The target was a MarR family transcriptional regulator from Lactobacillus.

Target sequence: MDLGLKIKKINDLMYKFGNQELKKIDLTFSQFHALVYLEHCENGEATLKQLEAHFKVAQATMAGIISRLECKGYVKGRLAKNDKRVKVAALTPEGKTFCEKAKVGLHRFHHRLEGLYTPEELNQFNDYLDRLYQELLEDQDSAGKNEDE

Starting minibinder sequence: PSVLELLDRIADAESPEELEEVLEDVLENEDAIPLYMFVQYKYRGLDKMKGPTGRSVQEINDEIEEAEKTDPERLEELWDELDEAENYVMSQ

The two are predicted to dock like this:
Amino acid sequence: MDLGLKIKKINDLMYKFGNQELKKIDLTFSQFHALVYLEHCENGEATLKQLEAHFKVAQATMAGIISRLECKGYVKGRLAKNDKRVKVAALTPEGKTFCEKAKVGLHRFHHRLEGLYTPEELNQFNDYLDRLYQELLEDQDSAGKNEDE
Amino acid sequence: PSVLELLDRIADAESPEELEEVLEDVLENEDAIPLYMFVQYKYRGLDKMKGPTGRSVQEINDEIEEAEKTDPERLEELWDELDEAENYVMSQ
């Protein structure tokens, strides 16, 4: 099998496996992104205003994302103790567990690929890939043009 | 860079060059390797793809913003459409 064809097939397969792992997550990108944001917040909480500002989306869009996460049990809404006009979204224990499982699942895939090789074999393989990458990158920098486009 | 920072950069990227920079950081960060698929999704331009209803994620989000002001009863239906569109394009 040609070298270029091997690289293309491997990339296509890695993308397919990644999409299969994302299906197990059963969240949209926007929902997953919001959940990770809450995980990084103090006490796993943020106001809707903080979420709107961070994600740069309309209030109704953010409300929809939070509503879907609440339906799945990963987030719980409440009113702030010191101001009942302030809505807060908080990560639930189930939401924390979900983030941990998502990280473990993808860690396991990464670890499996590295397990195919000894450390010395990985270093050599990376060196081969780096040489190929640098050669192709230099061709792209030549004259700054791609005549096929 | 943190997982959150990388997710933010993926969401905000507007060019292939920006995505290549994010990809490099994702691949060098063991905790961020799961994000490879989101970088590839954006790199292939799938975020602009029409969903099953004939509208892209961006088009649906624009209507959500308008409906909040003019027709808030439609928000639940629009949120369902948004979820469907995002799930469709992520599976491509």

All structures and binding effects here are model predictions, and experiments might show something different.

The first candidate, I33E+M37I+L46G, had a positive predicted effect and became the parent. On binder helix 3, E33 kept the isoleucine's packing against target H110 and added a hydrogen bond to it. I37 touched target Y15 as well as G18 and L22, which the methionine had already reached. In a binder loop, G46 gave up a marginal contact with Y15. Binder Y41 also settled against target F29, and binder N61 hydrogen-bonded to target T61. No single mutation could be credited.

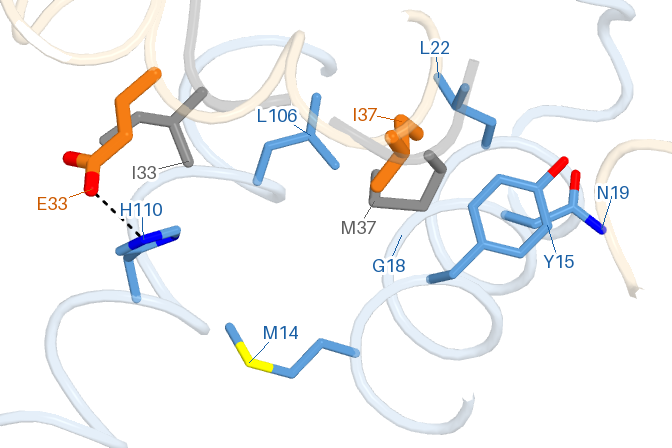
M37I and I33E near target Y15, G18, L22 and H110, with old side chains in gray, new ones in orange and target residues in blue. Only one of the repeated predictions is pictured each time, with dashes for its possible hydrogen bonds; a bond that most other predictions lack is treated as absent in the text.

Reverting one of these with E33I made no appreciable difference to the prediction. The isoleucine still lay against target H110 but could not hydrogen-bond to it, so that bond probably contributed little. The parent kept E33.

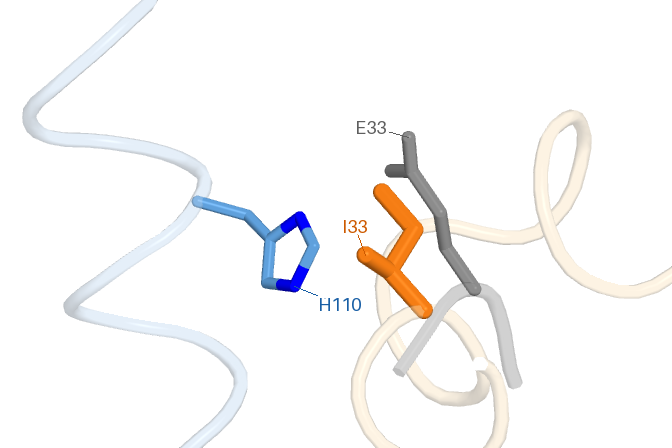
E33I beside target H110.

Y36F+I64L was predicted to be neutral and was not kept. On helix 3, removing the hydroxyl at position 36 traded a faint contact with target M14 for an equally faint one with F109. On helix 4, L64 touched target T61 in addition to A60, and binder E68 picked up target Q59.

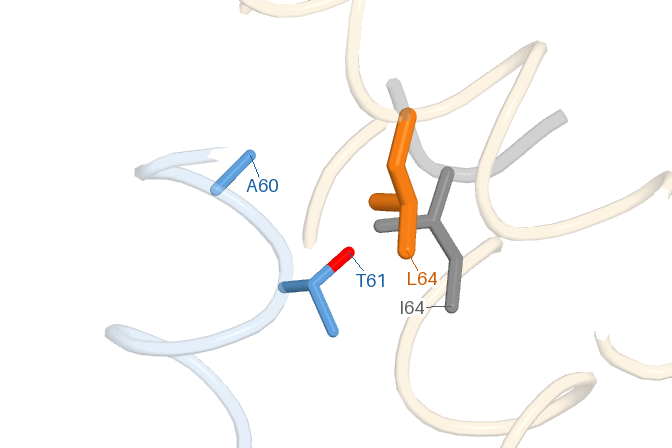
I64L with target A60 and T61.

For E86M, on helix 5, the predicted effect was negative. The glutamate had rested on target T28 and hydrogen-bonded to both the side chain and the backbone of S30. Methionine retained only the packing, and the binder's Y41 and N61 lost their contacts with target F29 and T61. This site appeared to need a good hydrogen-bond acceptor, and E86 stayed.

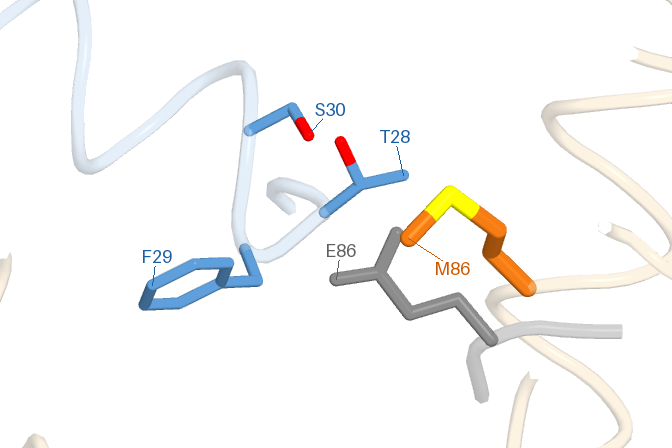
E86M next to target T28, F29 and S30.

I37F left the prediction about level and was set aside. Like isoleucine, the ring covered target G18 and L22, but it reached F109 in place of Y15, while binder Y41 came away from target F29. The extra bulk seemed to be accommodated without benefit.

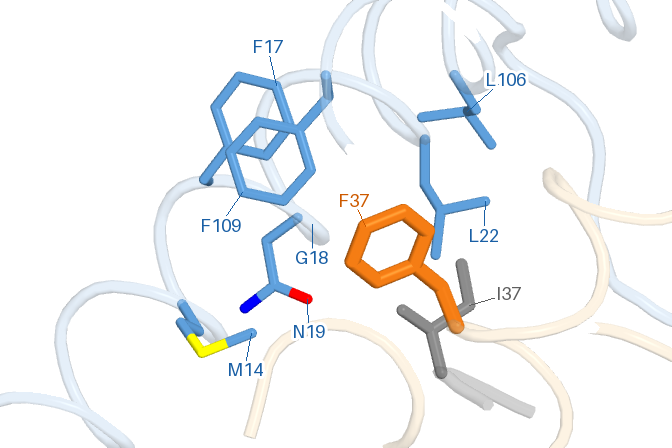
I37F among target residues including G18, L22 and F109.

P34L gave a positive predicted effect and was carried forward. The proline on helix 3 had touched only target L106, whereas leucine reached E21 too. A longer nonpolar side chain may have filled this space better, and replacing proline also restored a backbone NH, which could have steadied the helix.

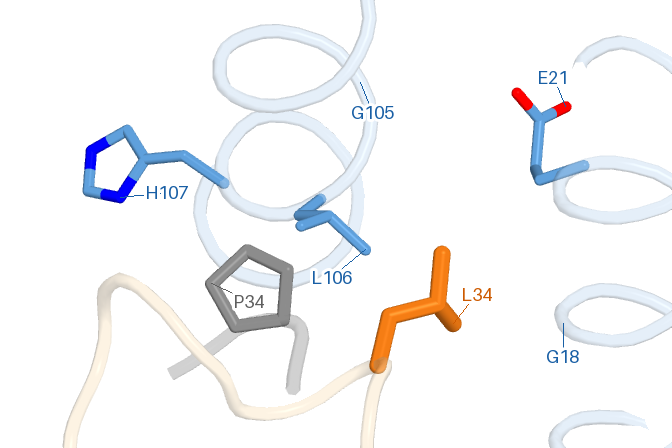
P34L with target E21, L106 and their neighbors.

The predicted effect of L35F+Y41W+D83I was strongly negative, and it was discarded. On helix 3, F35 packed against target F32 and L106, where leucine had only grazed L106, and W41 brushed Y15. On helix 5, D83 had formed a salt bridge with target R68 and a hydrogen bond with Q31. Isoleucine lay against T28 and R68 but could make neither interaction, and binder E86 lost a hydrogen bond to target S30. These polar losses were a plausible cause, although the two larger rings may have contributed.

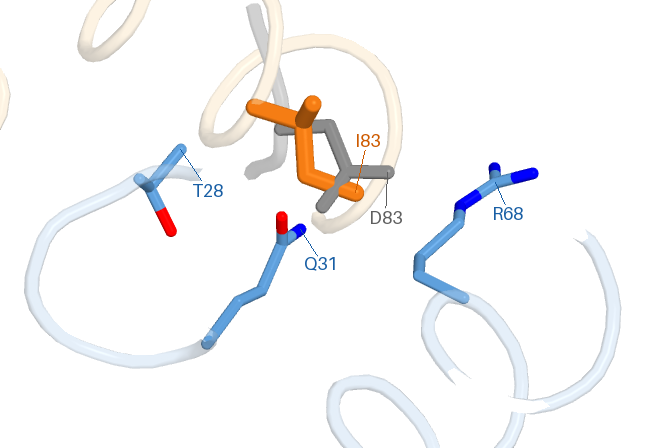
D83I facing target T28, Q31 and R68.

D8E+R44M was negative in the prediction and left the parent unchanged. On helix 1, D8 had hydrogen-bonded to target H33 and H54. The longer glutamate kept the bond to H54 but merely packed on H33. On helix 3, methionine lost the arginine's light touch on target Y15 and removed a positive charge. Either change could have been responsible.

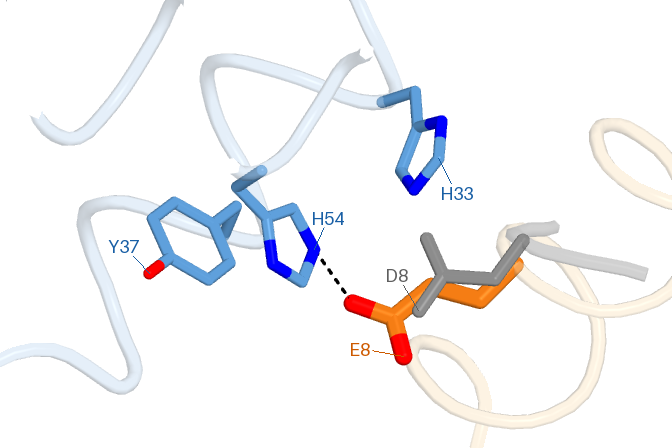
D8E near target H33, Y37 and H54.

With A11E+D80S, the predicted effect was neutral, and neither mutation was retained. Position 11 on helix 1 moved from target F29 to H33 and H54, while S80 on helix 5 gave up the aspartate's salt bridge to target R68. The pose shifted as well: binder V3, L4 and L7 gained target H40, C41 and Y37, respectively, as contacts with V36, F29 and F32 were lost. Gains and losses may have cancelled.

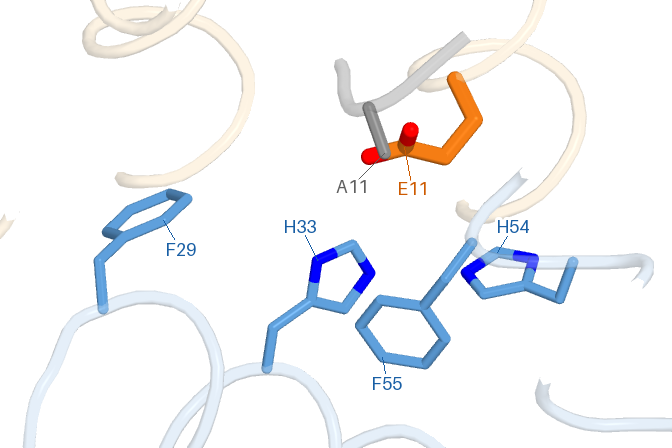
A11E with target F29, H33, H54 and F55.

Restoring methionine through I37M produced no clear predicted change, so I37 remained. The flexible side chain added target Y15 and N19 to the contacts with G18 and L22. Together with the phenylalanine result, this suggested that position 37 tolerated several hydrophobic shapes.

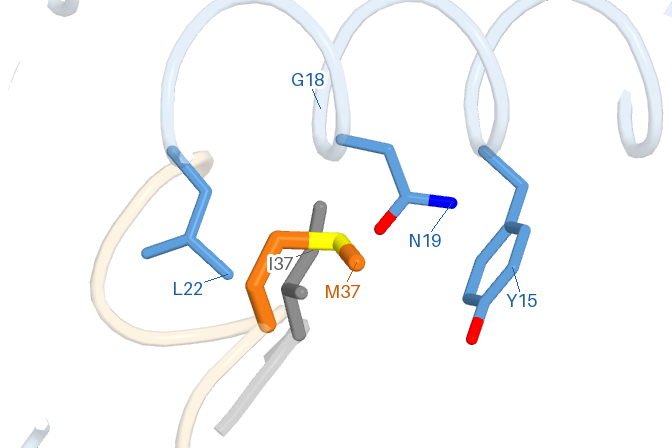
I37M against target Y15, G18, N19 and L22.

A11V+E65R became the parent with a positive predicted effect. Valine packed on target H54 and K56, whereas alanine had faced F29, and helix 1 again shifted toward target Y37, H40 and C41. On helix 4, R65 lay against target A58 just as the glutamate had. A similar shift had been neutral with A11E+D80S, so the movement alone was unlikely to explain the gain. Valine's fit or the charge reversal at position 65 may have helped.

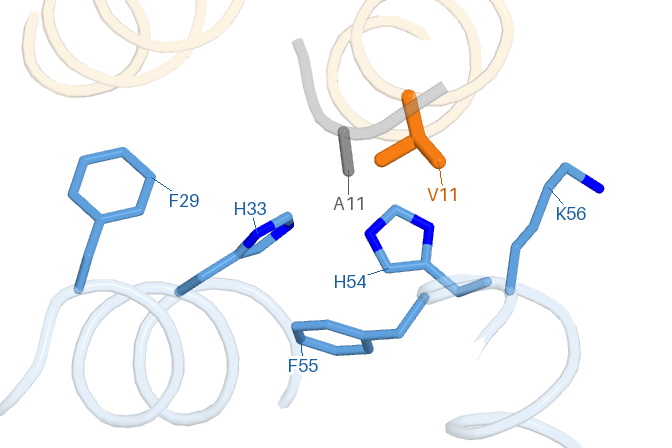
A11V near target F29, H54 and K56.

V11D+D83R had a large negative predicted effect and was dropped. D11 replaced the valine's packing on target H54 and K56 with a hydrogen bond to H54. R83 lost the salt bridge to target R68, put a like charge in its vicinity and scarcely reached T28. Binder N61 also let go of target V57 and A58. Both candidates that replaced D83 had now fared much worse, which pointed to a need for the acid, though neither tested it alone.

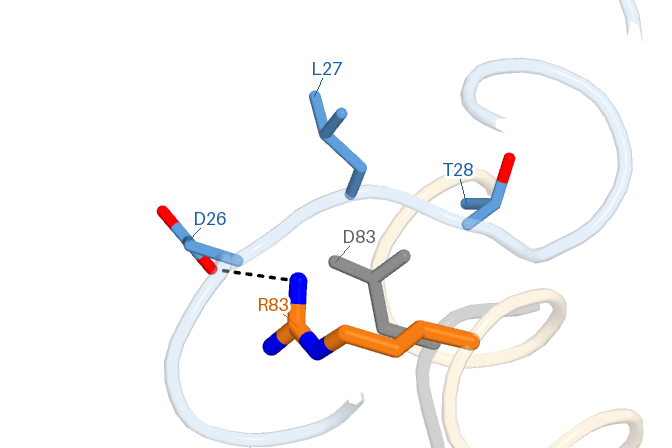
D83R near target D26, L27 and T28, with the old binder laid onto the new pose.

For L4N+E20L+E33T the predicted effect was positive, and this candidate took over as the parent. On helix 1, leucine had packed on target Y37, H40 and C41. Asparagine kept the first two and added hydrogen bonds to their backbone. Position 20, on helix 2, made no lasting target contact as either residue. T33 exchanged the glutamate's hydrogen bond to target H107 for packing on L106. Nearby, binder D31 formed a salt bridge with target K103, and binder L34 and I37 gained target V36 and L106, respectively. The benefit could have come from either region.

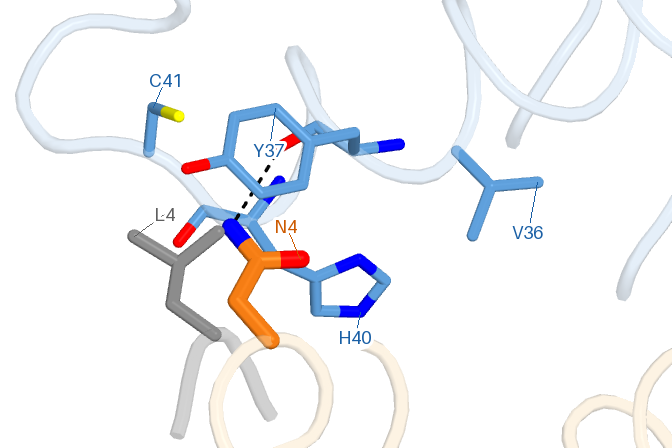
L4N beside target V36, Y37, H40 and C41.

D8E+E24D+N87D came out even with the parent in the prediction and was not adopted. E8 lost the hydrogen bond to target H54, while D24 on helix 2 turned a glancing contact into a hydrogen bond with target Y133. Position 87 on helix 5 barely reached target T28 either way. One new bond may have offset the lost one.

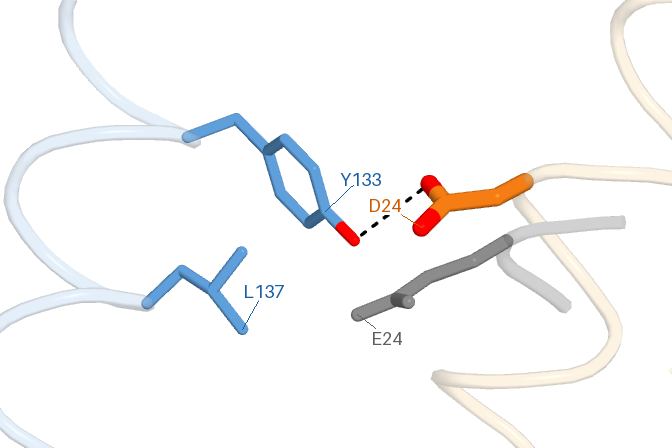
E24D with target Y133 and L137.

D31L+I37Q+E86N was strongly negative in predicted effect and was rejected. The complex could not be modelled with confidence, so the new contacts were unknown. In the parent, loop residue D31 had paired with target K103, I37 had packed on target F29 and L106, and E86 had hydrogen-bonded across target T28, F29 and S30. Removing a charge, making a hydrophobic contact polar and shortening an acceptor probably disturbed too much at once.

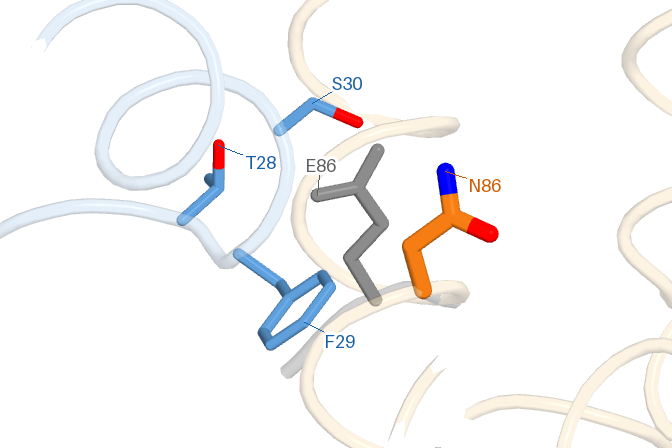
E86N near target T28, F29 and S30, with the variant laid onto the earlier design's pose.

A negative predicted effect followed T33V+I37M+L75Q, so the parent stood. V33 touched target H107 instead of L106, and M37 kept L106 but swapped F29 for L22. On helix 5, the polar Q75 largely lost the leucine's packing on target A60. Binder E86 also lost its bond to the backbone of target F29. Methionine at 37 had been tolerated earlier, which cast some suspicion on the other two mutations, though the parent had since changed.

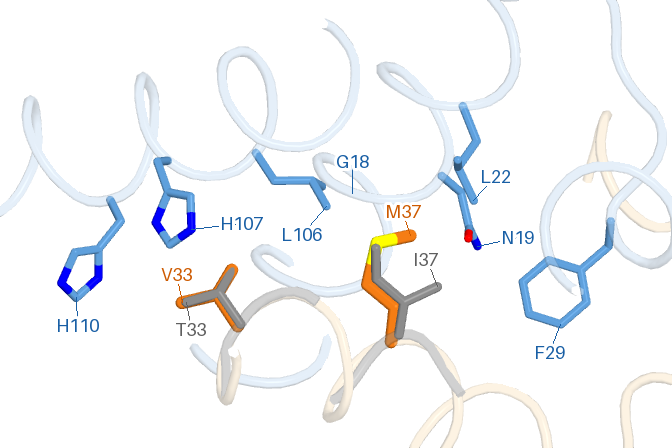
I37M and T33V among target L22, F29, L106 and H107.

On its own, I64L had a negative predicted effect and was not kept. Both isomers packed on target A60 and T61, so the local contacts did not explain the result. Farther away, binder D31 lost its salt bridge to target K103 and binder T33 left target L106. The same mutation had been neutral alongside Y36F in an earlier parent, so its cost seemed to depend on context.

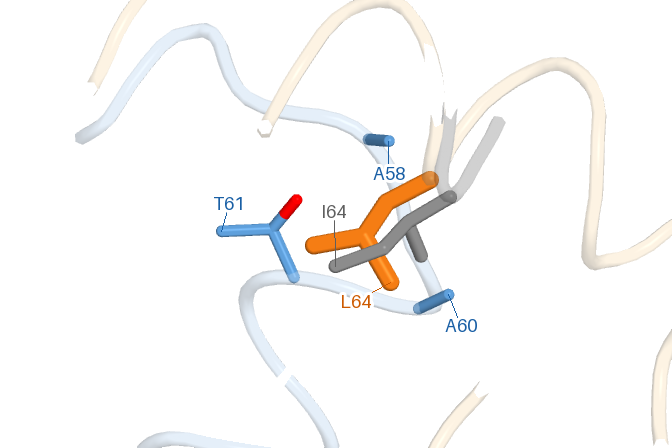
I64L with target A58, A60 and T61.

R44D+R65M was predicted to have a strongly negative effect. In this parent, R44 formed a salt bridge with target D12 and lay against target Y15. Aspartate lost the bridge, hardly touched Y15 and probably repelled the target's acid. M65 left target A58 and only skimmed K56. The bonds from binder D31 to target K103 and binder Y36 to target N11 disappeared too. Both arginines were retained, since either could have mattered.

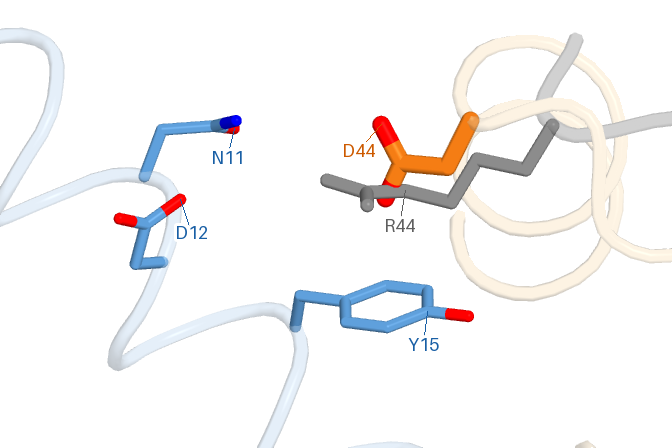
R44D near target N11, D12 and Y15.

The best design was therefore the L4N+E20L+E33T candidate, which had a confidently modelled interface and was predicted to be far better than the start. Overall it carried L4N+A11V+E20L+I33T+P34L+M37I+L46G+E65R.

Final sequence: PSVNELLDRIVDAESPEELLEVLEDVLENEDATLLYIFVQYKYRGGDKMKGPTGRSVQEINDEIREAEKTDPERLEELWDELDEAENYVMSQ

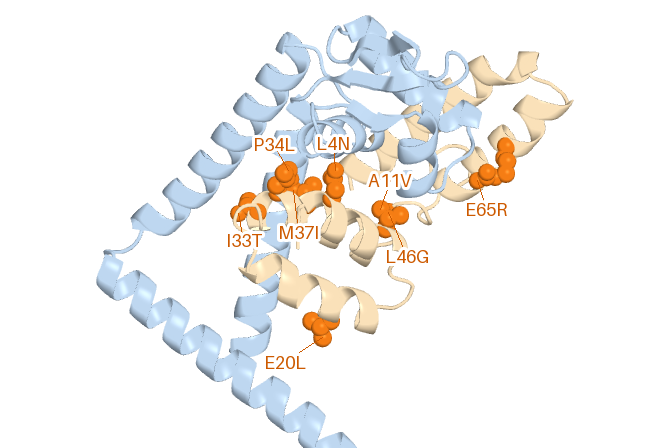
The whole final complex, with the target in pale blue, the binder in pale orange and the side chains that differ from the start as orange spheres.

For this target, the predictions favored hydrophobic packing from binder helix 3, supported by well-matched polar contacts. Binder L34, I37, F38 and Y41 together covered target F29, F32, V36 and L106. Leucine was preferred over proline at 34, while 37 accepted several hydrophobic side chains in earlier parents. Binder I64, L75 and W79 gathered around target A60, with isoleucine the safer choice at 64. On helix 1, the best design used N4 against the backbone of target Y37 and H40, D8 against H54, and V11 and D12 against K56.

The clearest polar preference was for binder E86 at target T28 to S30. Combined mutations also supported keeping binder D83 opposite target R68, binder R44 opposite target D12 and, less directly, binder D31 opposite target K103. The predictions argued against making these positions nonpolar or reversing the charges at 44 and 83, and showed no benefit from extra aromatic bulk on helix 3.